Researcher: The target is the DUF2004 domain-containing protein from Breznakiella homolactica.

Target sequence: MGLRKTSNSADIFMVRRGETMGKYTTKYFGEITIDESSDFEFIETSYRNQAIHISLSDCSLYGPELKTCLGILDRYAEIDVMARKAILENFPGDETVAYYFECHFDSLEEEFLMKIFGVQRFDEFDIARTTAGLGYPDLLFGIEDGKINFSVDYMVSKDYSDEILCVKMDRDLNVTGFSHES

Starting minibinder: MDLKNKPKYEKQLKDPLYQKLGVFNMVKEGYEKEEIIEMIEKYAPEERVEELLNFLEKLLKKQ

Here is the predicted structure of the unmutated complex.
Amino acid sequence: MGLRKTSNSADIFMVRRGETMGKYTTKYFGEITIDESSDFEFIETSYRNQAIHISLSDCSLYGPELKTCLGILDRYAEIDVMARKAILENFPGDETVAYYFECHFDSLEEEFLMKIFGVQRFDEFDIARTTAGLGYPDLLFGIEDGKINFSVDYMVSKDYSDEILCVKMDRDLNVTGFSHES
Amino acid sequence: MDLKNKPKYEKQLKDPLYQKLGVFNMVKEGYEKEEIIEMIEKYAPEERVEELLNFLEKLLKKQ
Repeated sequence: MGLRKTSNSADIFMVRRGETMGKYTTKYFGEITIDESSDFEFIETSYRNQAIHISLSDCSLYGPELKTCLGILDRYAEIDVMARKAILENFPGDETVAYYFECHFDSLEEEFLMKIFGVQRFDEFDIARTTAGLGYPDLLFGIEDGKINFSVDYMVSKDYSDEILCVKMDRDLNVTGFSHES
Repeated sequence: MDLKNKPKYEKQLKDPLYQKLGVFNMVKEGYEKEEIIEMIEKYAPEERVEELLNFLEKLLKKQ
């Protein structure tokens, strides 16, 4: 027989939950709250009154990996400029970039092509006008082989297309490639 | 317009940056656990299946 008083486990767990929720002030998205006990986070927010989202996958959501992602996030406006420039400069030379835009001219009605691109035929397509007119991108962070990378995801129109043009970048903001998601 | 979400998740499961987002969204959209398991096993790279199934289990336990 031996009863002893122990700490209330519920109080301990509640304190640990509060200690795992980190709050971070960001340059463009106000204060965000991250569950630091997780390796996945999904943040719905806005930039200049346009809805965007940010996701973090496979990252330790505390310590150096999170700090790196937050540092990149604070460069959102610079990243947007760099990614649009990469799209512009790689059309039509990159096959993924070229096909991302071209595929819409085979699948959408002429009314929607006029709304999105201002033209009805791909041989009239204007990459500079189209790139400047893209909505603001989502950012998707991940880690591969111990290194943070991320994707800058654009859509020509959230209303008329599910097709996503992804500008892949490393942690030093070098463009490493393009992909086409849906 | 994409009127079907299944092809979207098939593609996402093949891309490391989108795998966990795809699983997260399938749970959020109300796919049954068994459906999500089948998607993971069929479309994710073999070396990622165990981790994505563990991630699914963690998501469902948090609900």

Modeller: All structures and binding outcomes here are computer predictions, not measurements.

Researcher: Would K8Y, L21M, F24M and R48N make the binder better?

Modeller: Probably not; it looks far worse. Binder L21 and F24 originally rest against target F40 and F42, R48 pairs with target D58, and K8 touches target S182. The variant has no reliable placement, so no single mutation can be blamed. The starting sequence remains the working design.

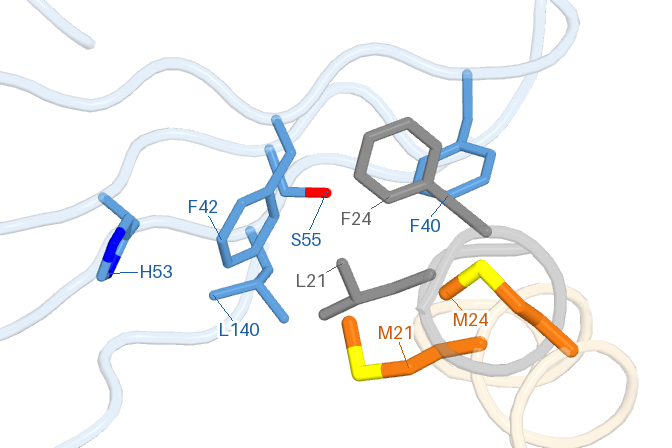
Binder L21M and F24M near target F40 and F42, with old side chains gray, new ones orange and target residues blue. These views use one predicted model apiece and draw its polar contacts as dashes; the description keeps to bonds found in a majority of the models.

Researcher: Is the K8Y, L17T, K20H and E51K variant a stronger or weaker binder?

Modeller: Weaker, by prediction. In the binder's loop, T17 trades leucine's packing around target G142, F150 and S151 for contact with L140 and hydrogen bonds to S57 and N149. Binder H20 loses lysine's salt bridges to target D39 and D58. These losses may outweigh gains such as binder K51 pairing with target D58.

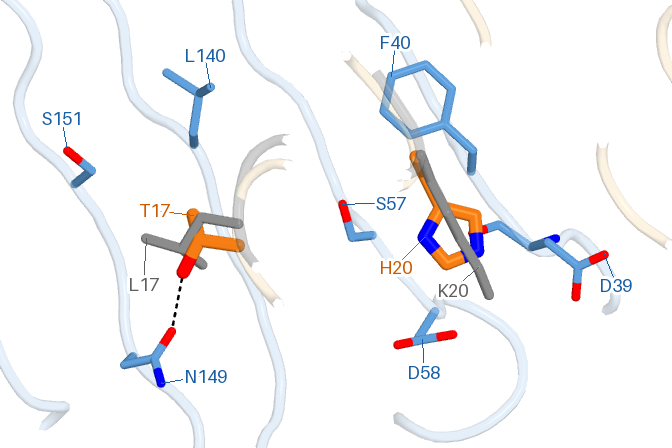
Binder L17T and K20H with target D39, S57, D58 and N149.

Researcher: Where does Q12D land relative to the working design?

Modeller: On par in the predictions, and it is not kept. Binder Q12, in helix 1, only grazes target S182. Aspartate sits near the similarly charged target E181, apparently at little cost.

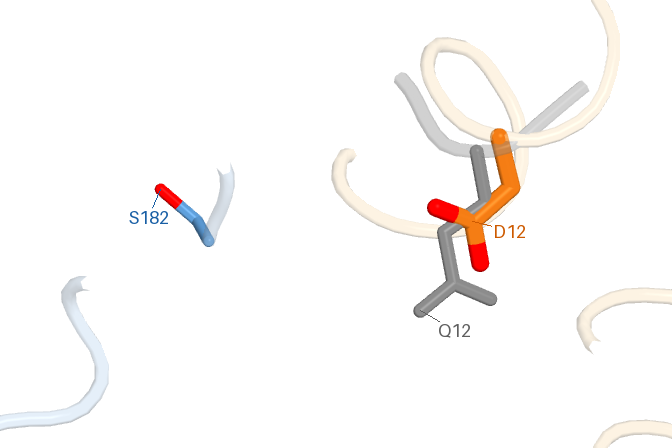
Binder Q12D beside target S182.

Researcher: Would D15F bind more weakly or more strongly?

Modeller: Far more weakly, the model predicts. Binder D15, in the loop, forms a salt bridge with target K168. Phenylalanine leans on target E181 instead, and binder L17 also loses touch with that lysine. The charge pair seems worth keeping even with acidic E181 nearby.

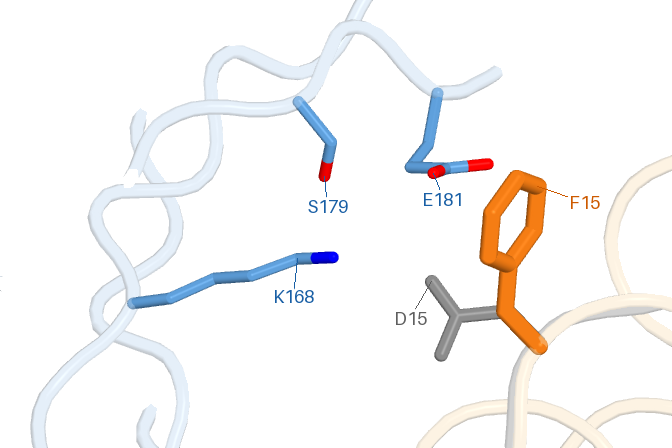
Binder D15F with target K168, S179 and E181.

Researcher: Would combining D15F with L3I and F55L improve the binder?

Modeller: Probably not; it looks far worse, and the model cannot settle on a pose. Binder L3 has no lasting contact to lose, while F55 lies against target F40. D15F is damaging alone and could suffice to explain this.

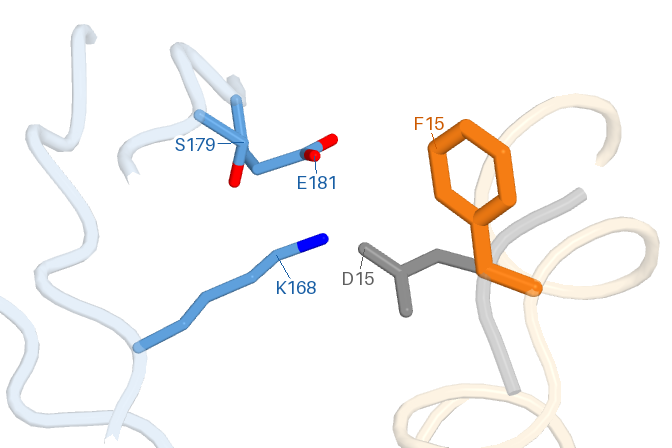
The binder's D15F mutation near target K168 and E181.

Researcher: Is the variant with D2E, D15Q and F55N stronger or weaker?

Modeller: Predicted to be weaker. Binder Q15 hydrogen-bonds to target E181 but lacks the charge to pair with K168. In helix 4, binder N55 leaves target F40 and hydrogen-bonds to D39, while position 2 stays out of contact. The new polar contacts apparently do not repay the losses.

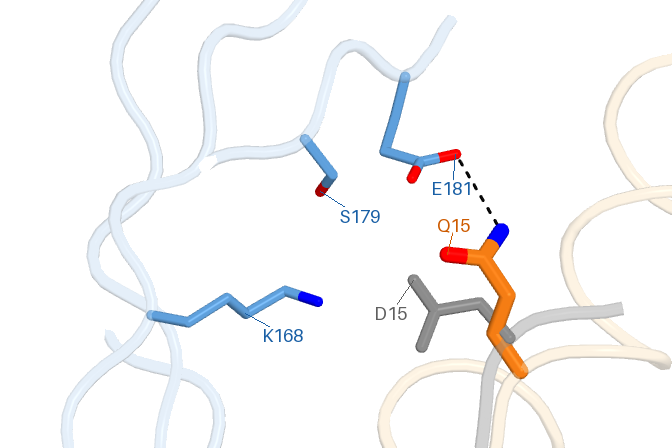
Binder D15Q with target K168, S179 and E181.

Researcher: Where do L21K, F24K and F55Y put the design?

Modeller: Below the working design, in a different predicted pose. Binder positions 21 and 24 abandon target F40 and F42. Both lysines reach the backbone of target S182, K21 also pairs with target D162, and binder Y55 has no stable partner. Charged side chains seem a poor match for that aromatic patch.

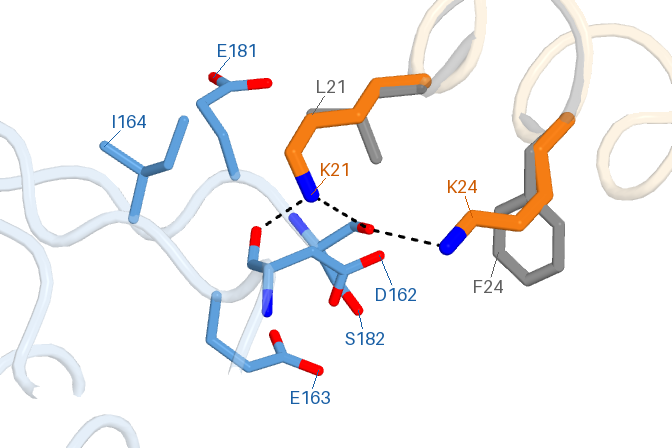
Binder L21K and F24K near target D162, I164 and S182, with the old binder laid onto the new pose.

Researcher: Would F24Y weaken or strengthen binding?

Modeller: Probably neither; predicted binding is roughly equal, so F24 stays. Tyrosine keeps an aromatic ring against target F40 and F42, which may be what matters. Binder K62 loses its salt bridge to target D35 without evident cost.

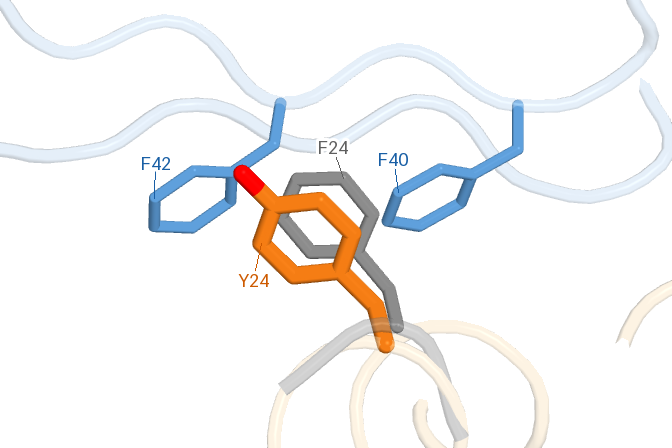
Binder F24Y with target F40 and F42.

Researcher: Would Y18L make the binder better?

Modeller: Probably not; it looks far worse, with no dependable pose. Binder Y18, in the loop, lies against target L140, D153 and E181 and hydrogen-bonds to D153. Leucine is shorter and has no polar tip, which plausibly suits this partly acidic site poorly.

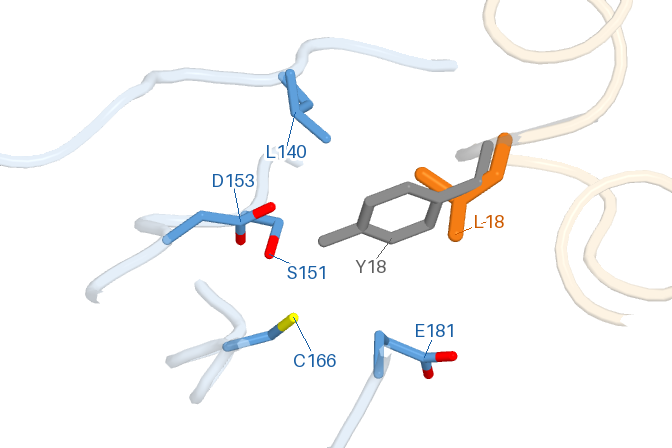
Binder Y18L with target L140, D153 and E181.

Researcher: Is Y18R a stronger or weaker binder than the working design?

Modeller: Far stronger by prediction, and it becomes the working design. Arginine keeps contact with target L140, hydrogen-bonds to S151 and forms salt bridges with D153 and E181. Its long stem and positive tip appear to suit a hydrophobic surface flanked by acids. Binder K58 also gains a salt bridge to target D39.

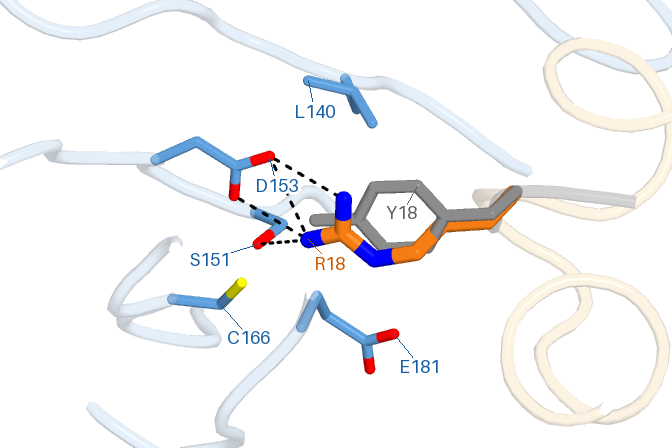
Binder Y18R with target L140, S151, D153 and E181.

Researcher: Where does a variant adding L3E, Q12R, F55H and K58R land?

Modeller: Above the working design in the predictions, so all four carry forward. Binder R12 hydrogen-bonds to the backbone of target S182, which glutamine only brushes. Binder H55 keeps a ring against target F40 and adds a hydrogen bond to D39. Binder R58 retains the salt bridge to that aspartate and also rests against it, while E3 makes no lasting contact. The credit cannot be divided among them.

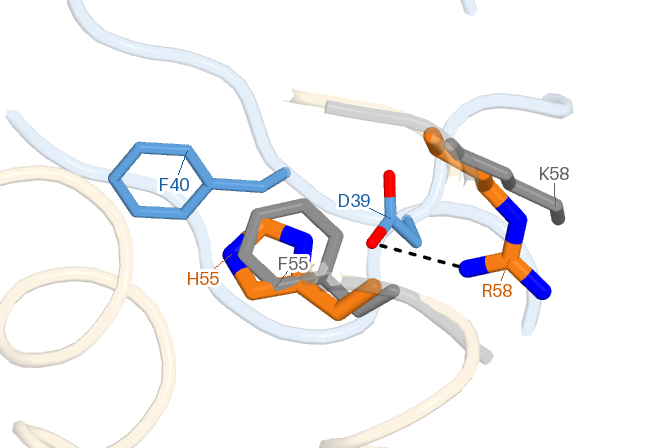
Binder F55H and K58R with target D39 and F40.

Researcher: Would K8S, L17D and R58K give weaker or stronger binding?

Modeller: Much weaker binding is expected. Binder D17 pairs with target K168 but gives up leucine's fit against G142, N149, F150 and S151, a strand surface that may prefer nonpolar cover. Binder K58 also loses target D39, while S8 meets target S182 through a backbone hydrogen bond.

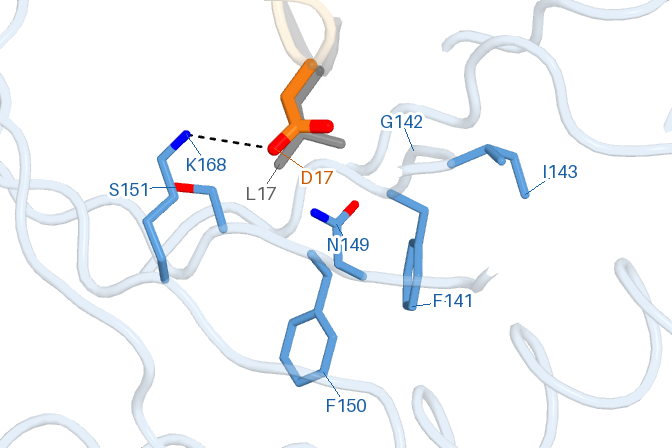
Binder L17D with target G142, F150, S151 and K168.

Researcher: Would D15N, R18E, R48K and E51R improve the binder?

Modeller: Probably not; it looks far worse. Binder E18 puts a negative charge beside target D153 and E181, likely turning attraction into repulsion. Binder N15 also forfeits the salt bridge to target K168. Binder R51 picks up target D58 as position 48 lets it go.

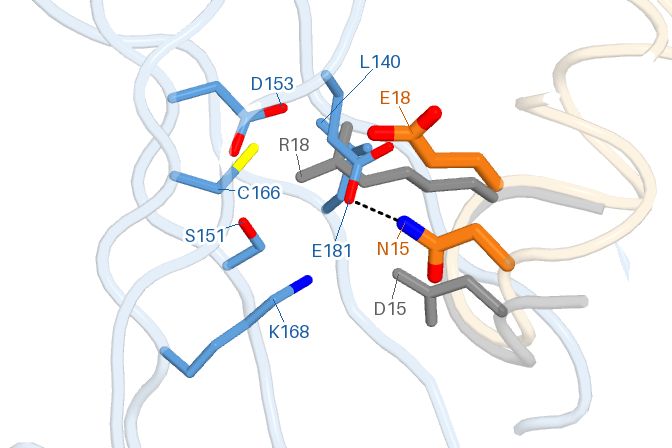
Binder R18E and D15N with target D153, K168 and E181.

Researcher: Is the P16S, E32S, R48K and H55A variant stronger or weaker?

Modeller: Far weaker, as modelled. Binder position 16 loses target E144, position 48 loses target D58, and position 55 loses target D39 and F40. Position 32 has no stable contact either way. The shorter side chains may simply fail to reach, though their separate costs are unknown.

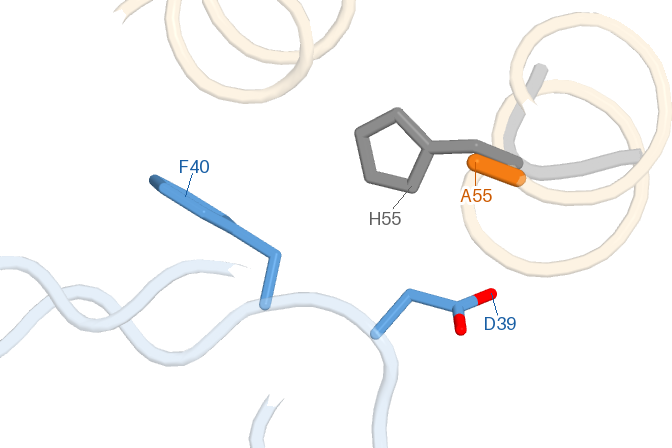
Binder H55A with target D39 and F40.

Researcher: Where does the P7K, L21V and N25F variant land?

Modeller: Above the working design by prediction, and it takes over. In helix 2, binder F25 reaches target F42, where asparagine has no lasting contact. The smaller binder V21 keeps target F40 but releases F42 and L140. Binder K7 has no partner, while K4 gains a salt bridge to target D162. Added aromatic packing is a plausible reason, but no variant isolates it.

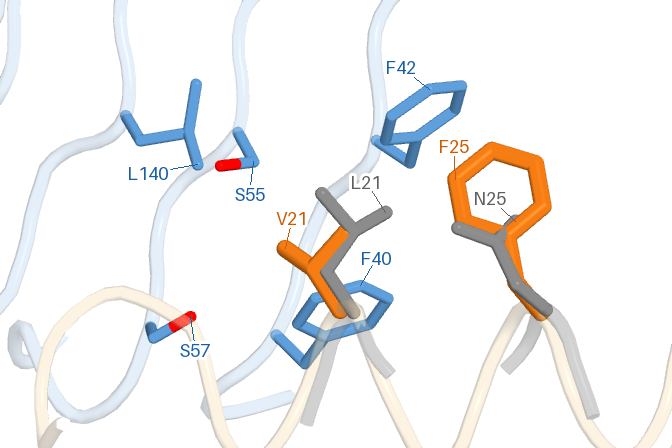
Binder L21V and N25F with target F40, F42 and L140.

Researcher: Would K4Y, P16A, F24I and R48Q bind more weakly or more strongly?

Modeller: Far more weakly, the model predicts, with no trustworthy pose. The mutations remove the charges that pair with target D162 and D58, the proline against target E144, and a ring against target F40 and F42. Any of these could contribute.

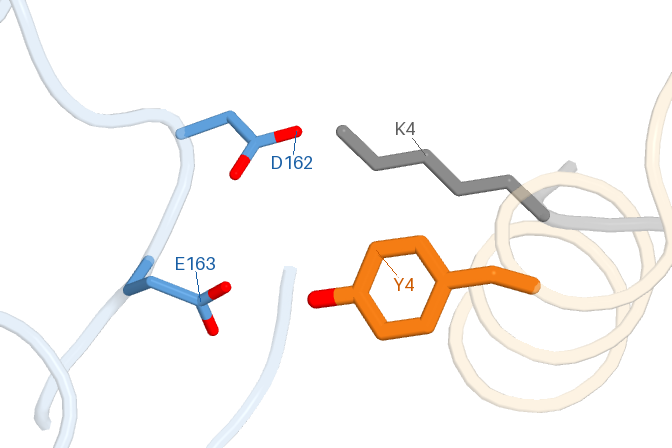
Binder K4Y near target D162 and E163, with the variant laid onto the earlier design's pose.

Researcher: Would K4H, P16F, R18L and F25W make the binder better?

Modeller: Probably not; it looks far worse. Binder L18 still touches target E181 but loses arginine's salt bridges and hydrogen bond, a likely cause given Y18L. Binder H4 replaces the salt bridge to target D162 with a hydrogen bond. Binder F16 stays against target E144, and W25 spans target F42 and H53.

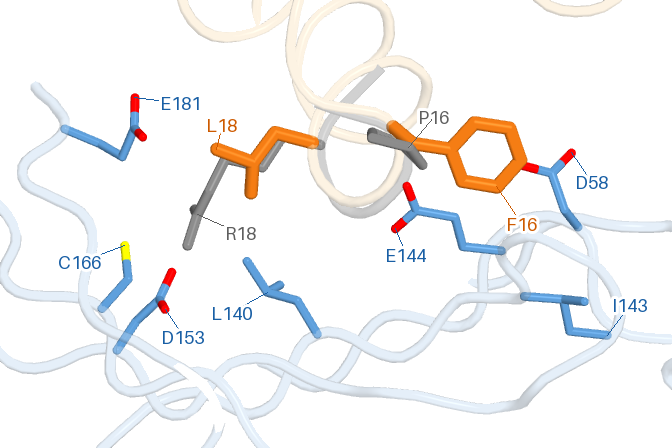
Binder R18L and P16F with target L140, E144, D153 and E181.

Researcher: Is the L17E, K20A and K28R variant stronger or weaker?

Modeller: Predicted to be far weaker, with a shifted pose. Binder E17 leaves leucine's site for target L140 and K168. Binder A20 touches target F40 and F42 but cannot pair with D39 or D58. Binder R28 hydrogen-bonds to the backbone of target K158, apparently too little compensation.

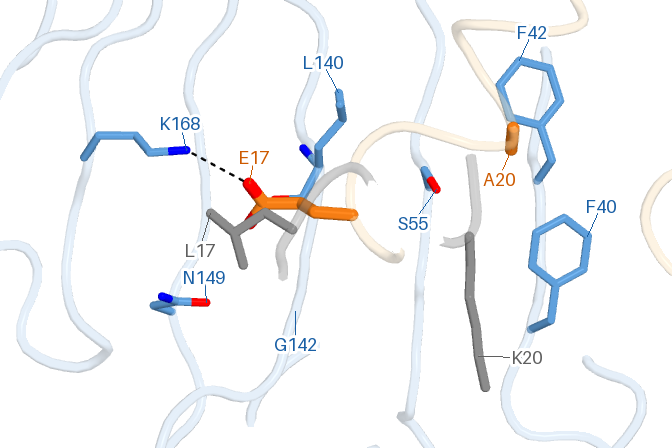
Binder L17E and K20A with target F40, F42, L140 and K168.

Researcher: Which design is best overall?

Modeller: The one carrying L3E, P7K, Q12R, Y18R, L21V, N25F, F55H and K58R. It is predicted to bind far better than the start, with a confidently modelled interface.

Final sequence: MDEKNKKKYEKRLKDPLRQKVGVFFMVKEGYEKEEIIEMIEKYAPEERVEELLNHLERLLKKQ

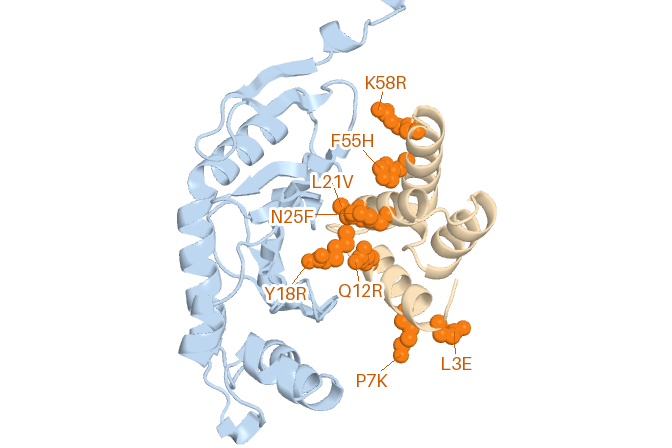
The whole final complex, with the target pale blue, the binder pale orange and side chains that differ from the start as orange spheres.

Researcher: What does this target want from a binder?

Modeller: The predictions most clearly favor arginine at binder position 18, reaching past target L140 to D153 and E181, and aspartate at 15, pairing with target K168. Single mutations support both. They also favor leucine at 17 against the target's strands, though that evidence comes from combined mutations.

Around target F40 and F42, they favor nonpolar side chains and rings: valine at binder position 21 together with phenylalanine at 25, phenylalanine or tyrosine at 24, and histidine or phenylalanine at 55. Positive charges appear to suit the surrounding acids, with binder K20 meeting target D39 and D58, binder R48 meeting D58, and binder K4 meeting D162.

The predictions argue against leucine or an acid at 18, losing the charge at 15 or 20, polar replacements at 17, and lysines at 21 and 24. A new salt bridge is no assurance of improvement when it comes at the expense of existing packing.